Researcher: The target is phosphate propanoyltransferase, with this sequence: MDKEQLIRLVVEKIQEKLASNPPCIPASPSYPVSIGISNRHVHLSQAHVEVLFGPGYQLTPVKELQPGQFAAAETLTLVGPKGSLAKVRVLGPARRLTQVEISRTDGFTLGVFPPVRDSGFLQGTPGLVLVGPAGCLKITEGVICAARHIHFHPADAERMGIRDGDRLAVKIQGDRALVFDNVLARVNENYRLEMHIDTDEANAAGVRNGDTGILLLRQEGS

The starting minibinder is: STPDEIHRMRKQVLIPLMRILGGPEDGPKFDRVMAAIRREGPPLIKRLVRMTDDELAAYADRL

Predicted starting complex, target first:
């Protein structure tokens, strides 16, 4: 039985229970969620790819991530007013806006204080210098600490009663067990179910890439 | 100086440049300093790395 079949079976059984005995049964831990750890990385506009890596340059895919997105072979250096970070991974394909995603710990190293943001919401965020093999550039904004989130396909979200933008809780088991609250739901046709956290969050929870958390669904009737 | 040393010195110049010219309104002046570095190469990098913040700011103002 593949993981998708197992998930569907679990959801169907929960729905049957709620329909037959809804107020008597508390919400069960219903969904294992695979965890992806997002190390510091950068998304670039094509114009910025060319400044950093050369005219006409195309990013080199080395690993697929969510559908239509890849980790590139290319890296660059981030420079801020207090220090630098080398070998920062570039993700592709190129986007409209250059976006730098770092942890709060990285912020102390660089001398910037990135706000927590959803991807693409860059107004008023700090900038950095980006250094590549062919050149460098200063961005005036685009440095964020990415909000922890779960990607959902719309079919899964509807089945679980989750809407884009909902705030969720995920339990991590083990020696450093905790509950991540304030986990942002992101619903898109191009997403597959996966929770994304940064390296500070992973270290706090003792989580490695591919480990499983337990998505805690809210009890009905609250 | 070796290419690795020049690369290191370039990073050492960029940190104070971000300290003094890191604001959103400083973009054109920052870009002029970077253009000068590109034009003149290692000799300019070696000069800039020895500057204080005040000297570097004064250099940038003259461009």
């Amino acid at each position: 039985m593949d993981k998708e079949q197992l998930i569907r079976l679990v959801v169907e059984k929960i729905q049957e229970k709620l329909a037959s005995n809804p107020p008597c049964i508390p919400a069960s831990p219903s969904y294992p969620v695979s965890i992806g750890i997002s190390n510091r990385h950068v998304h670039l506009s094509q114009a910025h790819v060319e400044v950093l890596f050369g005219p006409g340059y195309q990013l080199t895919p080395v690993k697929e991530l969510q559908p239509g997105q890849f980790a590139a072979a290319e890296t660059l250096t981030l420079v801020g007013p207090k220090g630098s970070l080398a070998k920062v991974r570039v993700l592709g394909p190129a986007r409209r806006l250059t976006q730098v995603e770092i942890s709060r710990t990285d912020g102390f190293t660089l001398g910037v204080f990135p706000p927590v943001r959803d991807s693409g919401f860059l107004q008023g965020t700090p900038g950095l210098v980006l250094v590549g093999p062919a050149g460098c550039l200063k961005i005036t904004e685009g440095v964020i600490c990415a909000a922890r989130h779960i990607h959902f396909h719309p079919a899964d979200a509807e089945r679980m009663g989750i809407r884009d933008g909902d705030r969720l809780a995920v339990k991590i088991q083990g020696d450093r067990a905790l509950v991540f609250d304030n986990v942002l739901a992101r619903v898109n046709e191009n997403y597959r179910l996966e929770m994304h956290i940064d390296t500070d969050e992973a270290n706090a929870a003792g989580v490695r890439n591919g480990d499983t958390g337990i998505l805690l669904l809210r009890q009905e009737g609250s | 100086s070796t290419p690795d040393e020049i690369h290191r010195m370039r990073k050492q110049v960029l940190i104070p440049l971000m300290r003094i010219l890191g604001g959103p309104e400083d973009g054109p002046k920052f870009d002029r300093v970077m253009a000068a570095i590109r034009r003149e190469g290692p000799p300019l990098i070696k000069r800039l790395v020895r500057m204080t913040d005040d000297e570097l700011a004064a250099y940038a103002d003259r461009l």

Modeller: Every structure and binding outcome here is computed, and none is measured.

Researcher: Is G to Q at binder position 27 affinity-enhancing, affinity-reducing or neutral?

Modeller: Strongly enhancing, by prediction, so this design becomes the baseline. In helix 2, G27 only grazes target K138. Glutamine hydrogen-bonds to K138, including its backbone, and rests against both K138 and target T140. Binder P24 also reaches T140, while binder M34 loses its packing on target C136. The new hydrogen bonds probably drive the gain.

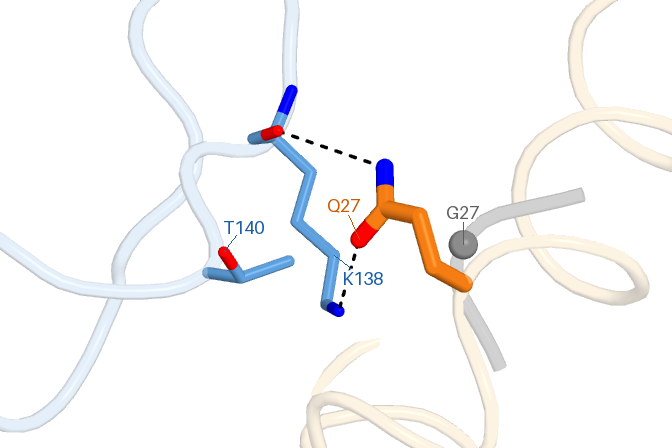
G to Q at position 27, with the old side chain gray, the new one orange, and target K138 and T140 blue. Here and below, any dashes link polar atoms that lie close in one sampled model; only those that persist from model to model count as bonds in the text.

Researcher: Good or bad for binding: I to M at position 15?

Modeller: Bad, in the prediction, so I15 stays. This helix 1 isoleucine sits against target G83, and methionine also reaches P81 and K82. The wider contact doesn't explain the loss, though a stiffer, branched side chain may suit the spot better.

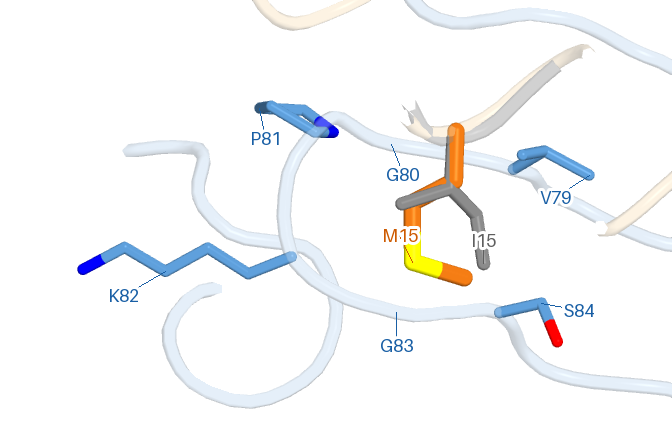
I to M at position 15, beside target V79 through S84.

Researcher: How does L to V at position 14, with F to M at position 30, rank against the baseline?

Modeller: Far below it in predicted binding. Binder L14 normally meets target V79 and V129, and binder F30 meets target V129 and K138. This design has no reliable placement on the target. Both edits may weaken hydrophobic packing, but their effects can't be separated.

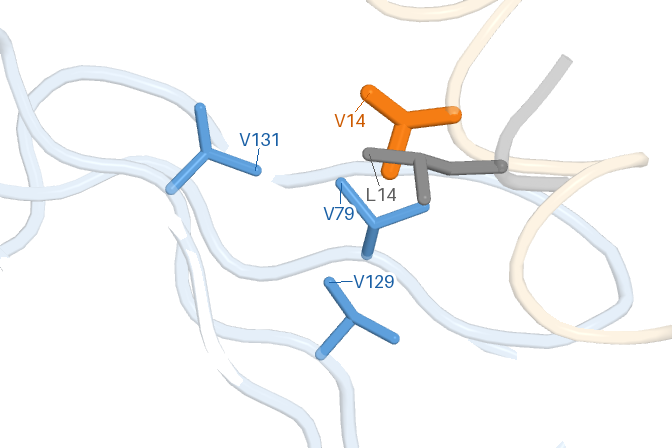
L to V at position 14, with target V79, V129 and V131.

Researcher: True or false: with F to Y at position 30, the design binds about as well as the baseline?

Modeller: False; it is predicted to bind far worse. Either ring lies against target V129 and K138, but with tyrosine, binder Q27 loses its hydrogen bond to the K138 backbone. The added hydroxyl may disturb that neighbouring interaction.

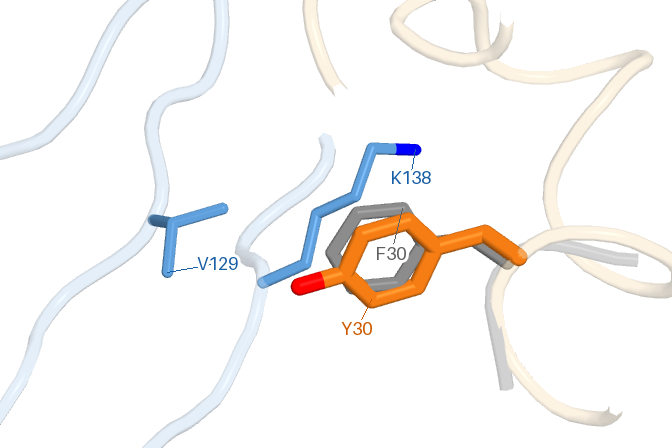
F to Y at position 30, with target V129 and K138.

Researcher: What does G to P at position 22 do to affinity?

Modeller: It leaves predicted affinity about the same, and the baseline keeps glycine. At the end of helix 1, the G22 backbone hydrogen-bonds to target K138, which proline only brushes. That particular bond therefore seems dispensable.

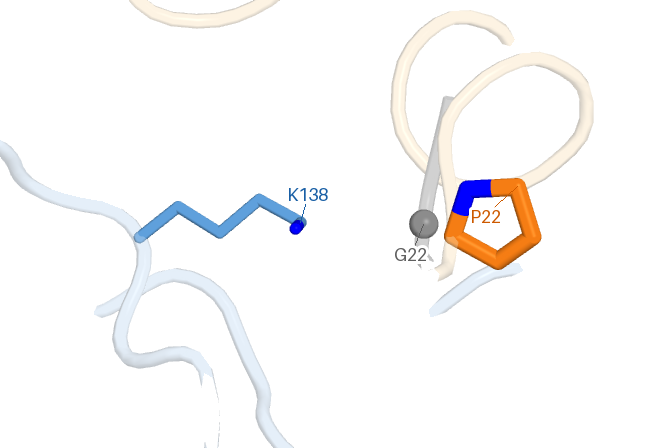
G to P at position 22, near target K138.

Researcher: Does F to N at position 30 help or hurt binding?

Modeller: It hurts predicted binding greatly. The phenylalanine ring covers target V129 and K138, whereas the asparagine design cannot be docked with confidence. A small polar group is probably a poor partner for valine and the hydrocarbon stretch of lysine.

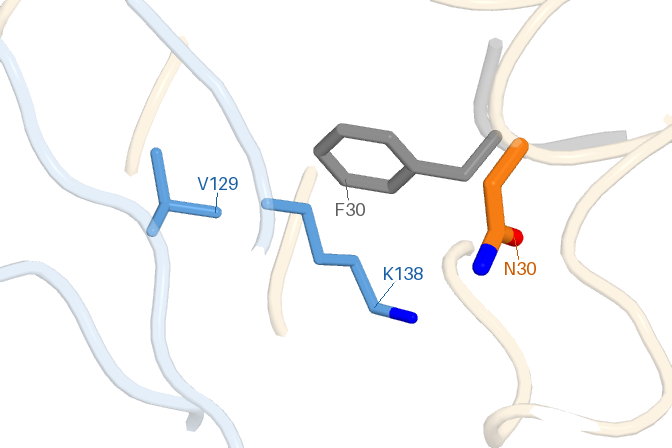
F to N at position 30, laid onto the earlier design's pose, with target V129 and K138.

Researcher: How would you categorise P to A at position 16?

Modeller: As affinity-enhancing in the prediction, and it joins the baseline. Neither residue holds a steady target contact, and binder R19 loses a hydrogen bond to the backbone of target P81, so contacts don't explain the gain. Alanine may stabilise helix 1 by supplying the backbone NH that proline lacks.

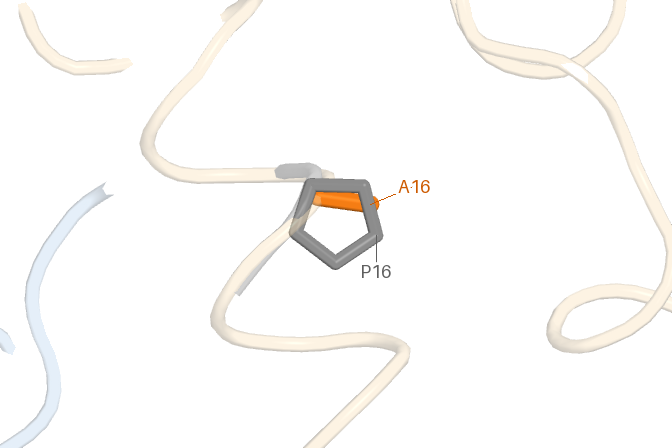
P to A at position 16, with no target residue close enough to draw.

Researcher: Is M to V at position 18, with F to Y at position 30, good or bad for binding?

Modeller: Very bad, as modelled. From helix 1, M18 spans target G80, P81, L128, V129 and K138, while binder F30 shares the last two. The edited design finds no dependable pose. Tyrosine is already costly alone, so valine's share is unclear.

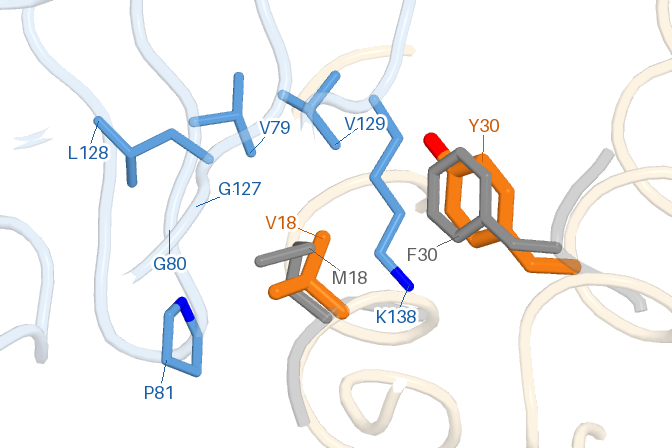
M to V at position 18 and F to Y at position 30, with target V79 through P81, G127 through V129, and K138.

Researcher: Where does L to V at position 21, with G to S at position 22, rank?

Modeller: Far below the baseline in computed binding. Valine meets target K138 more fully than leucine does, and binder M34 regains target C136. However, binder positions 22 and 23 both lose their backbone hydrogen bonds to K138. Since proline at 22 is tolerated, the G23 bond may matter more, though neither edit is isolated.

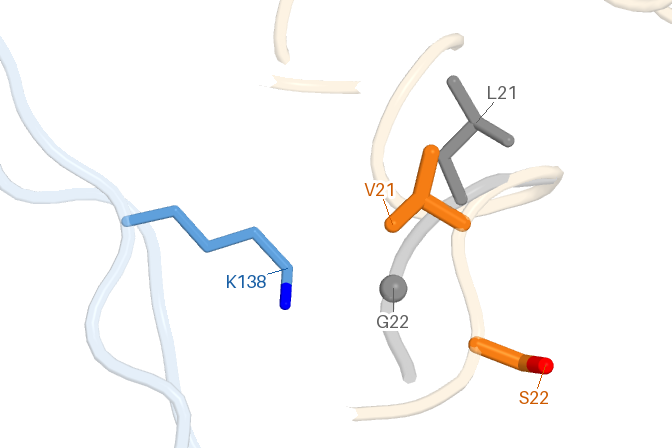
L to V at position 21 and G to S at position 22, beside target K138.

Researcher: M to I at position 34 leaves binding about equal to the baseline: true or false?

Modeller: True, by prediction, so M34 stays. From helix 2, methionine only skims target C136. Isoleucine settles against it, as does binder L14 in this design, but the extra packing brings no clear benefit.

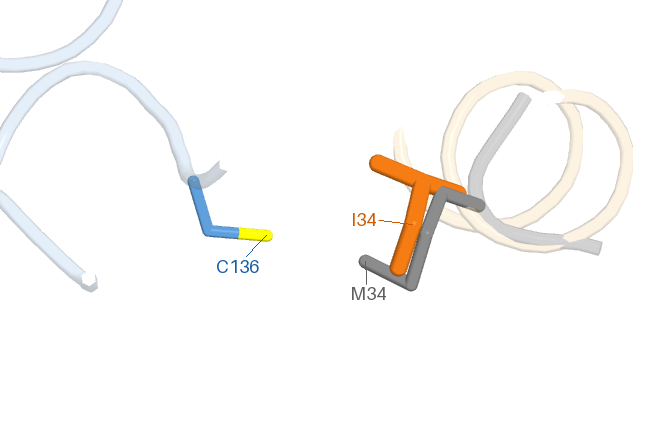
M to I at position 34, with target C136.

Researcher: What happens to affinity with L to W at position 14?

Modeller: Predicted affinity falls sharply. Leucine fits against target V79 and V129. Tryptophan keeps V79 but trades V129 for V131 and C136, suggesting that its broad ring cannot fit where leucine sits.

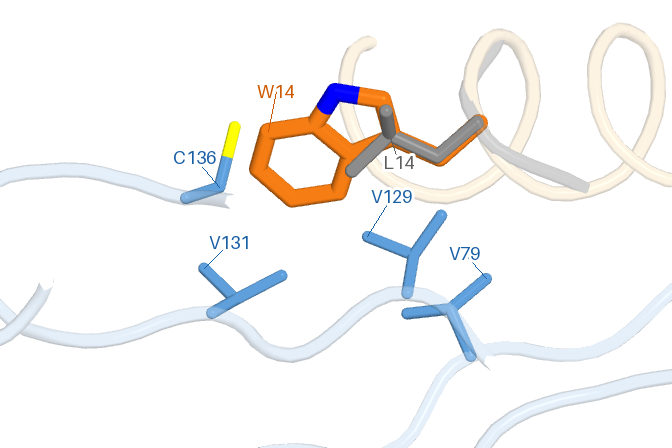
L to W at position 14, with target V79, V129, V131 and C136.

Researcher: Say whether K to A at position 11 hurts or helps.

Modeller: It hurts modelled binding. This helix 1 lysine lightly touches target T77, V79 and S84. Alanine keeps only a faint contact with V79, and binder P24 loses target T140. The longer side chain may provide useful surface coverage.

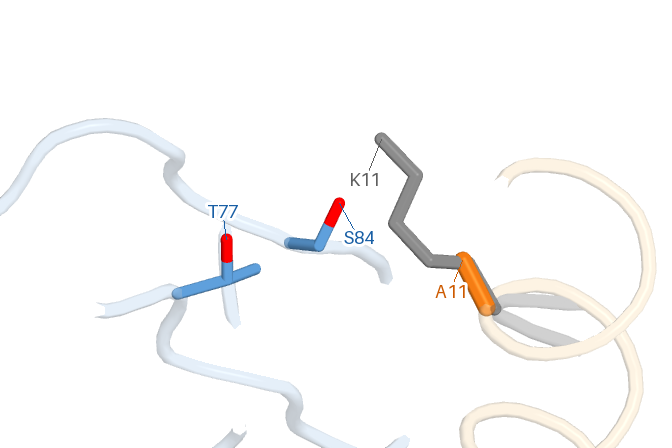
K to A at position 11, with target T77 and S84.

Researcher: Categorise K to L at position 11, together with M to V at position 18.

Modeller: Strongly affinity-reducing, by prediction. Leucine's contacts remain light, with target V131 replacing S84. Valine keeps target G80, P81 and V129 but misses L128 and K138. Binder Q27 loses target T140 and its bond to the K138 backbone, although binder R19 regains its bond to P81. Valine's shorter reach is a plausible cause, but the edits come together.

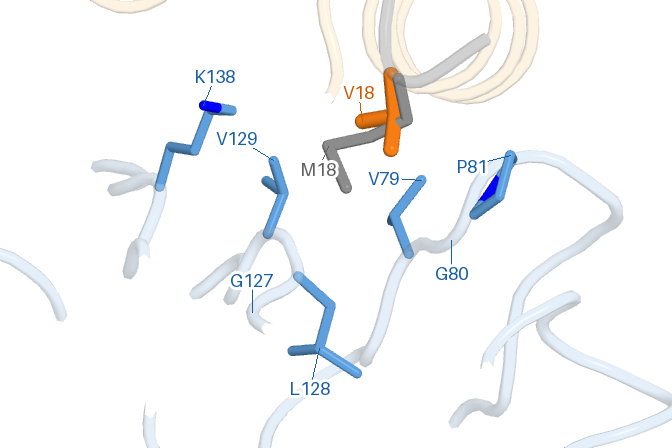
M to V at position 18, with target V79 through P81, G127 through V129, and K138.

Researcher: Good or bad: R to F at position 10, with K to I at position 11?

Modeller: Good for predicted binding, and both enter the baseline. Binder R10 has no lasting target contact, whereas phenylalanine lies against target C136. Isoleucine replaces lysine's glancing contacts with packing on target V79 and V131. The pair probably extends the hydrophobic face of helix 1, though neither edit can be credited alone.

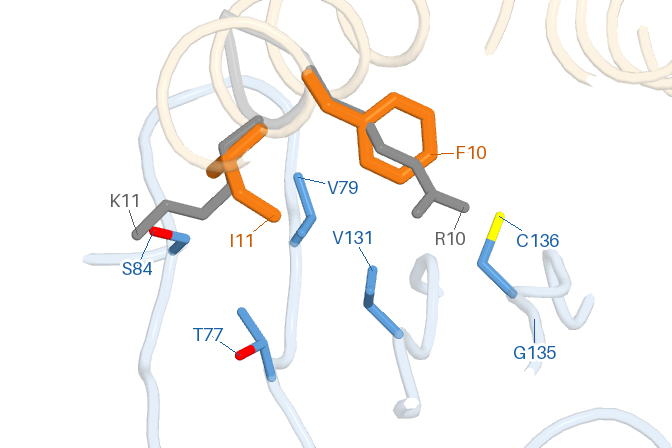
R to F at position 10 and K to I at position 11, with target T77, V79, S84, V131, G135 and C136.

Researcher: How does I to Q at position 15, with Q to N at position 27, rank?

Modeller: Far below the baseline in expected binding. Q15 keeps target G83 but loses the contact isoleucine now makes with V79. The shorter N27 hardly reaches target K138 and lacks glutamine's hydrogen bonds. Binder M18 and R19 also lose packing, and new contacts from binder P24 and E25 to target K138 and T140 apparently don't compensate. Either edit could contribute.

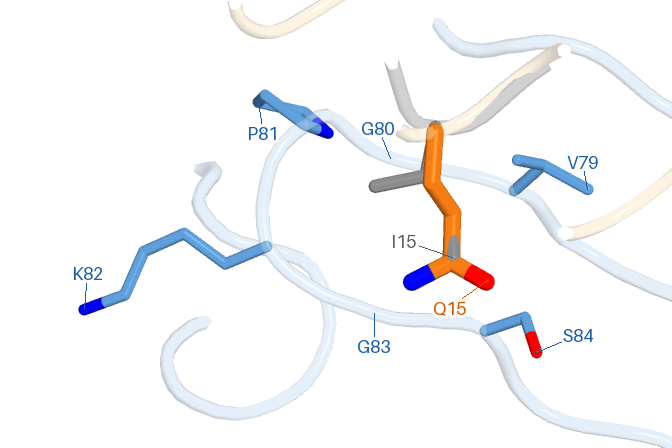
I to Q at position 15, beside target V79 through S84.

Researcher: Which design is best overall?

Modeller: The one combining G to Q at position 27, P to A at position 16, R to F at position 10 and K to I at position 11. It is predicted to bind far better than the start, with a confidently modelled interface.

Its sequence is: STPDEIHRMFIQVLIALMRILGGPEDQPKFDRVMAAIRREGPPLIKRLVRMTDDELAAYADRL

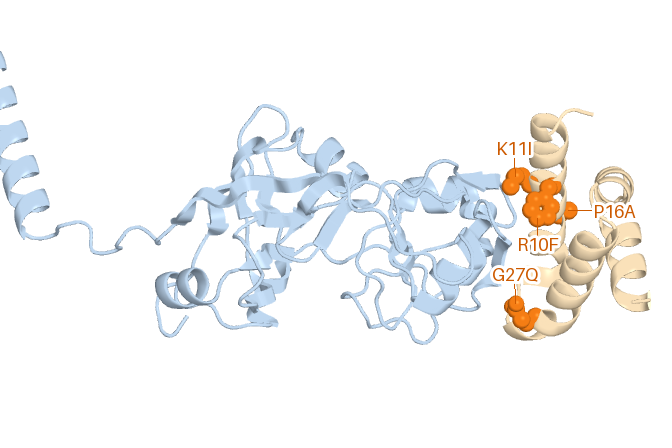
The final complex, with the target pale blue, the binder pale orange, and side chains that differ from the start as orange spheres.

Researcher: What does this target want from a binder?

Modeller: The predictions favor a hydrophobic helix face over the target strands carrying V79, G83, V129, V131 and C136. On the binder, that means F10 and I11 together, a medium-sized leucine at 14, a branched isoleucine at 15 and probably methionine's long reach at 18, supported by helix-friendly alanine at 16. They also favor surrounding target K138 with hydrogen bonds from binder Q27 and the G23 backbone, plus a plain aromatic ring at 30.

They argue against tryptophan at 14, methionine at 15, proline at 16, alanine at 11, and tyrosine or asparagine at 30. Shortening the side chain at 14, 18 or 27, or changing 21 and 22 together, also looks unfavorable, though those warnings rest largely on paired edits.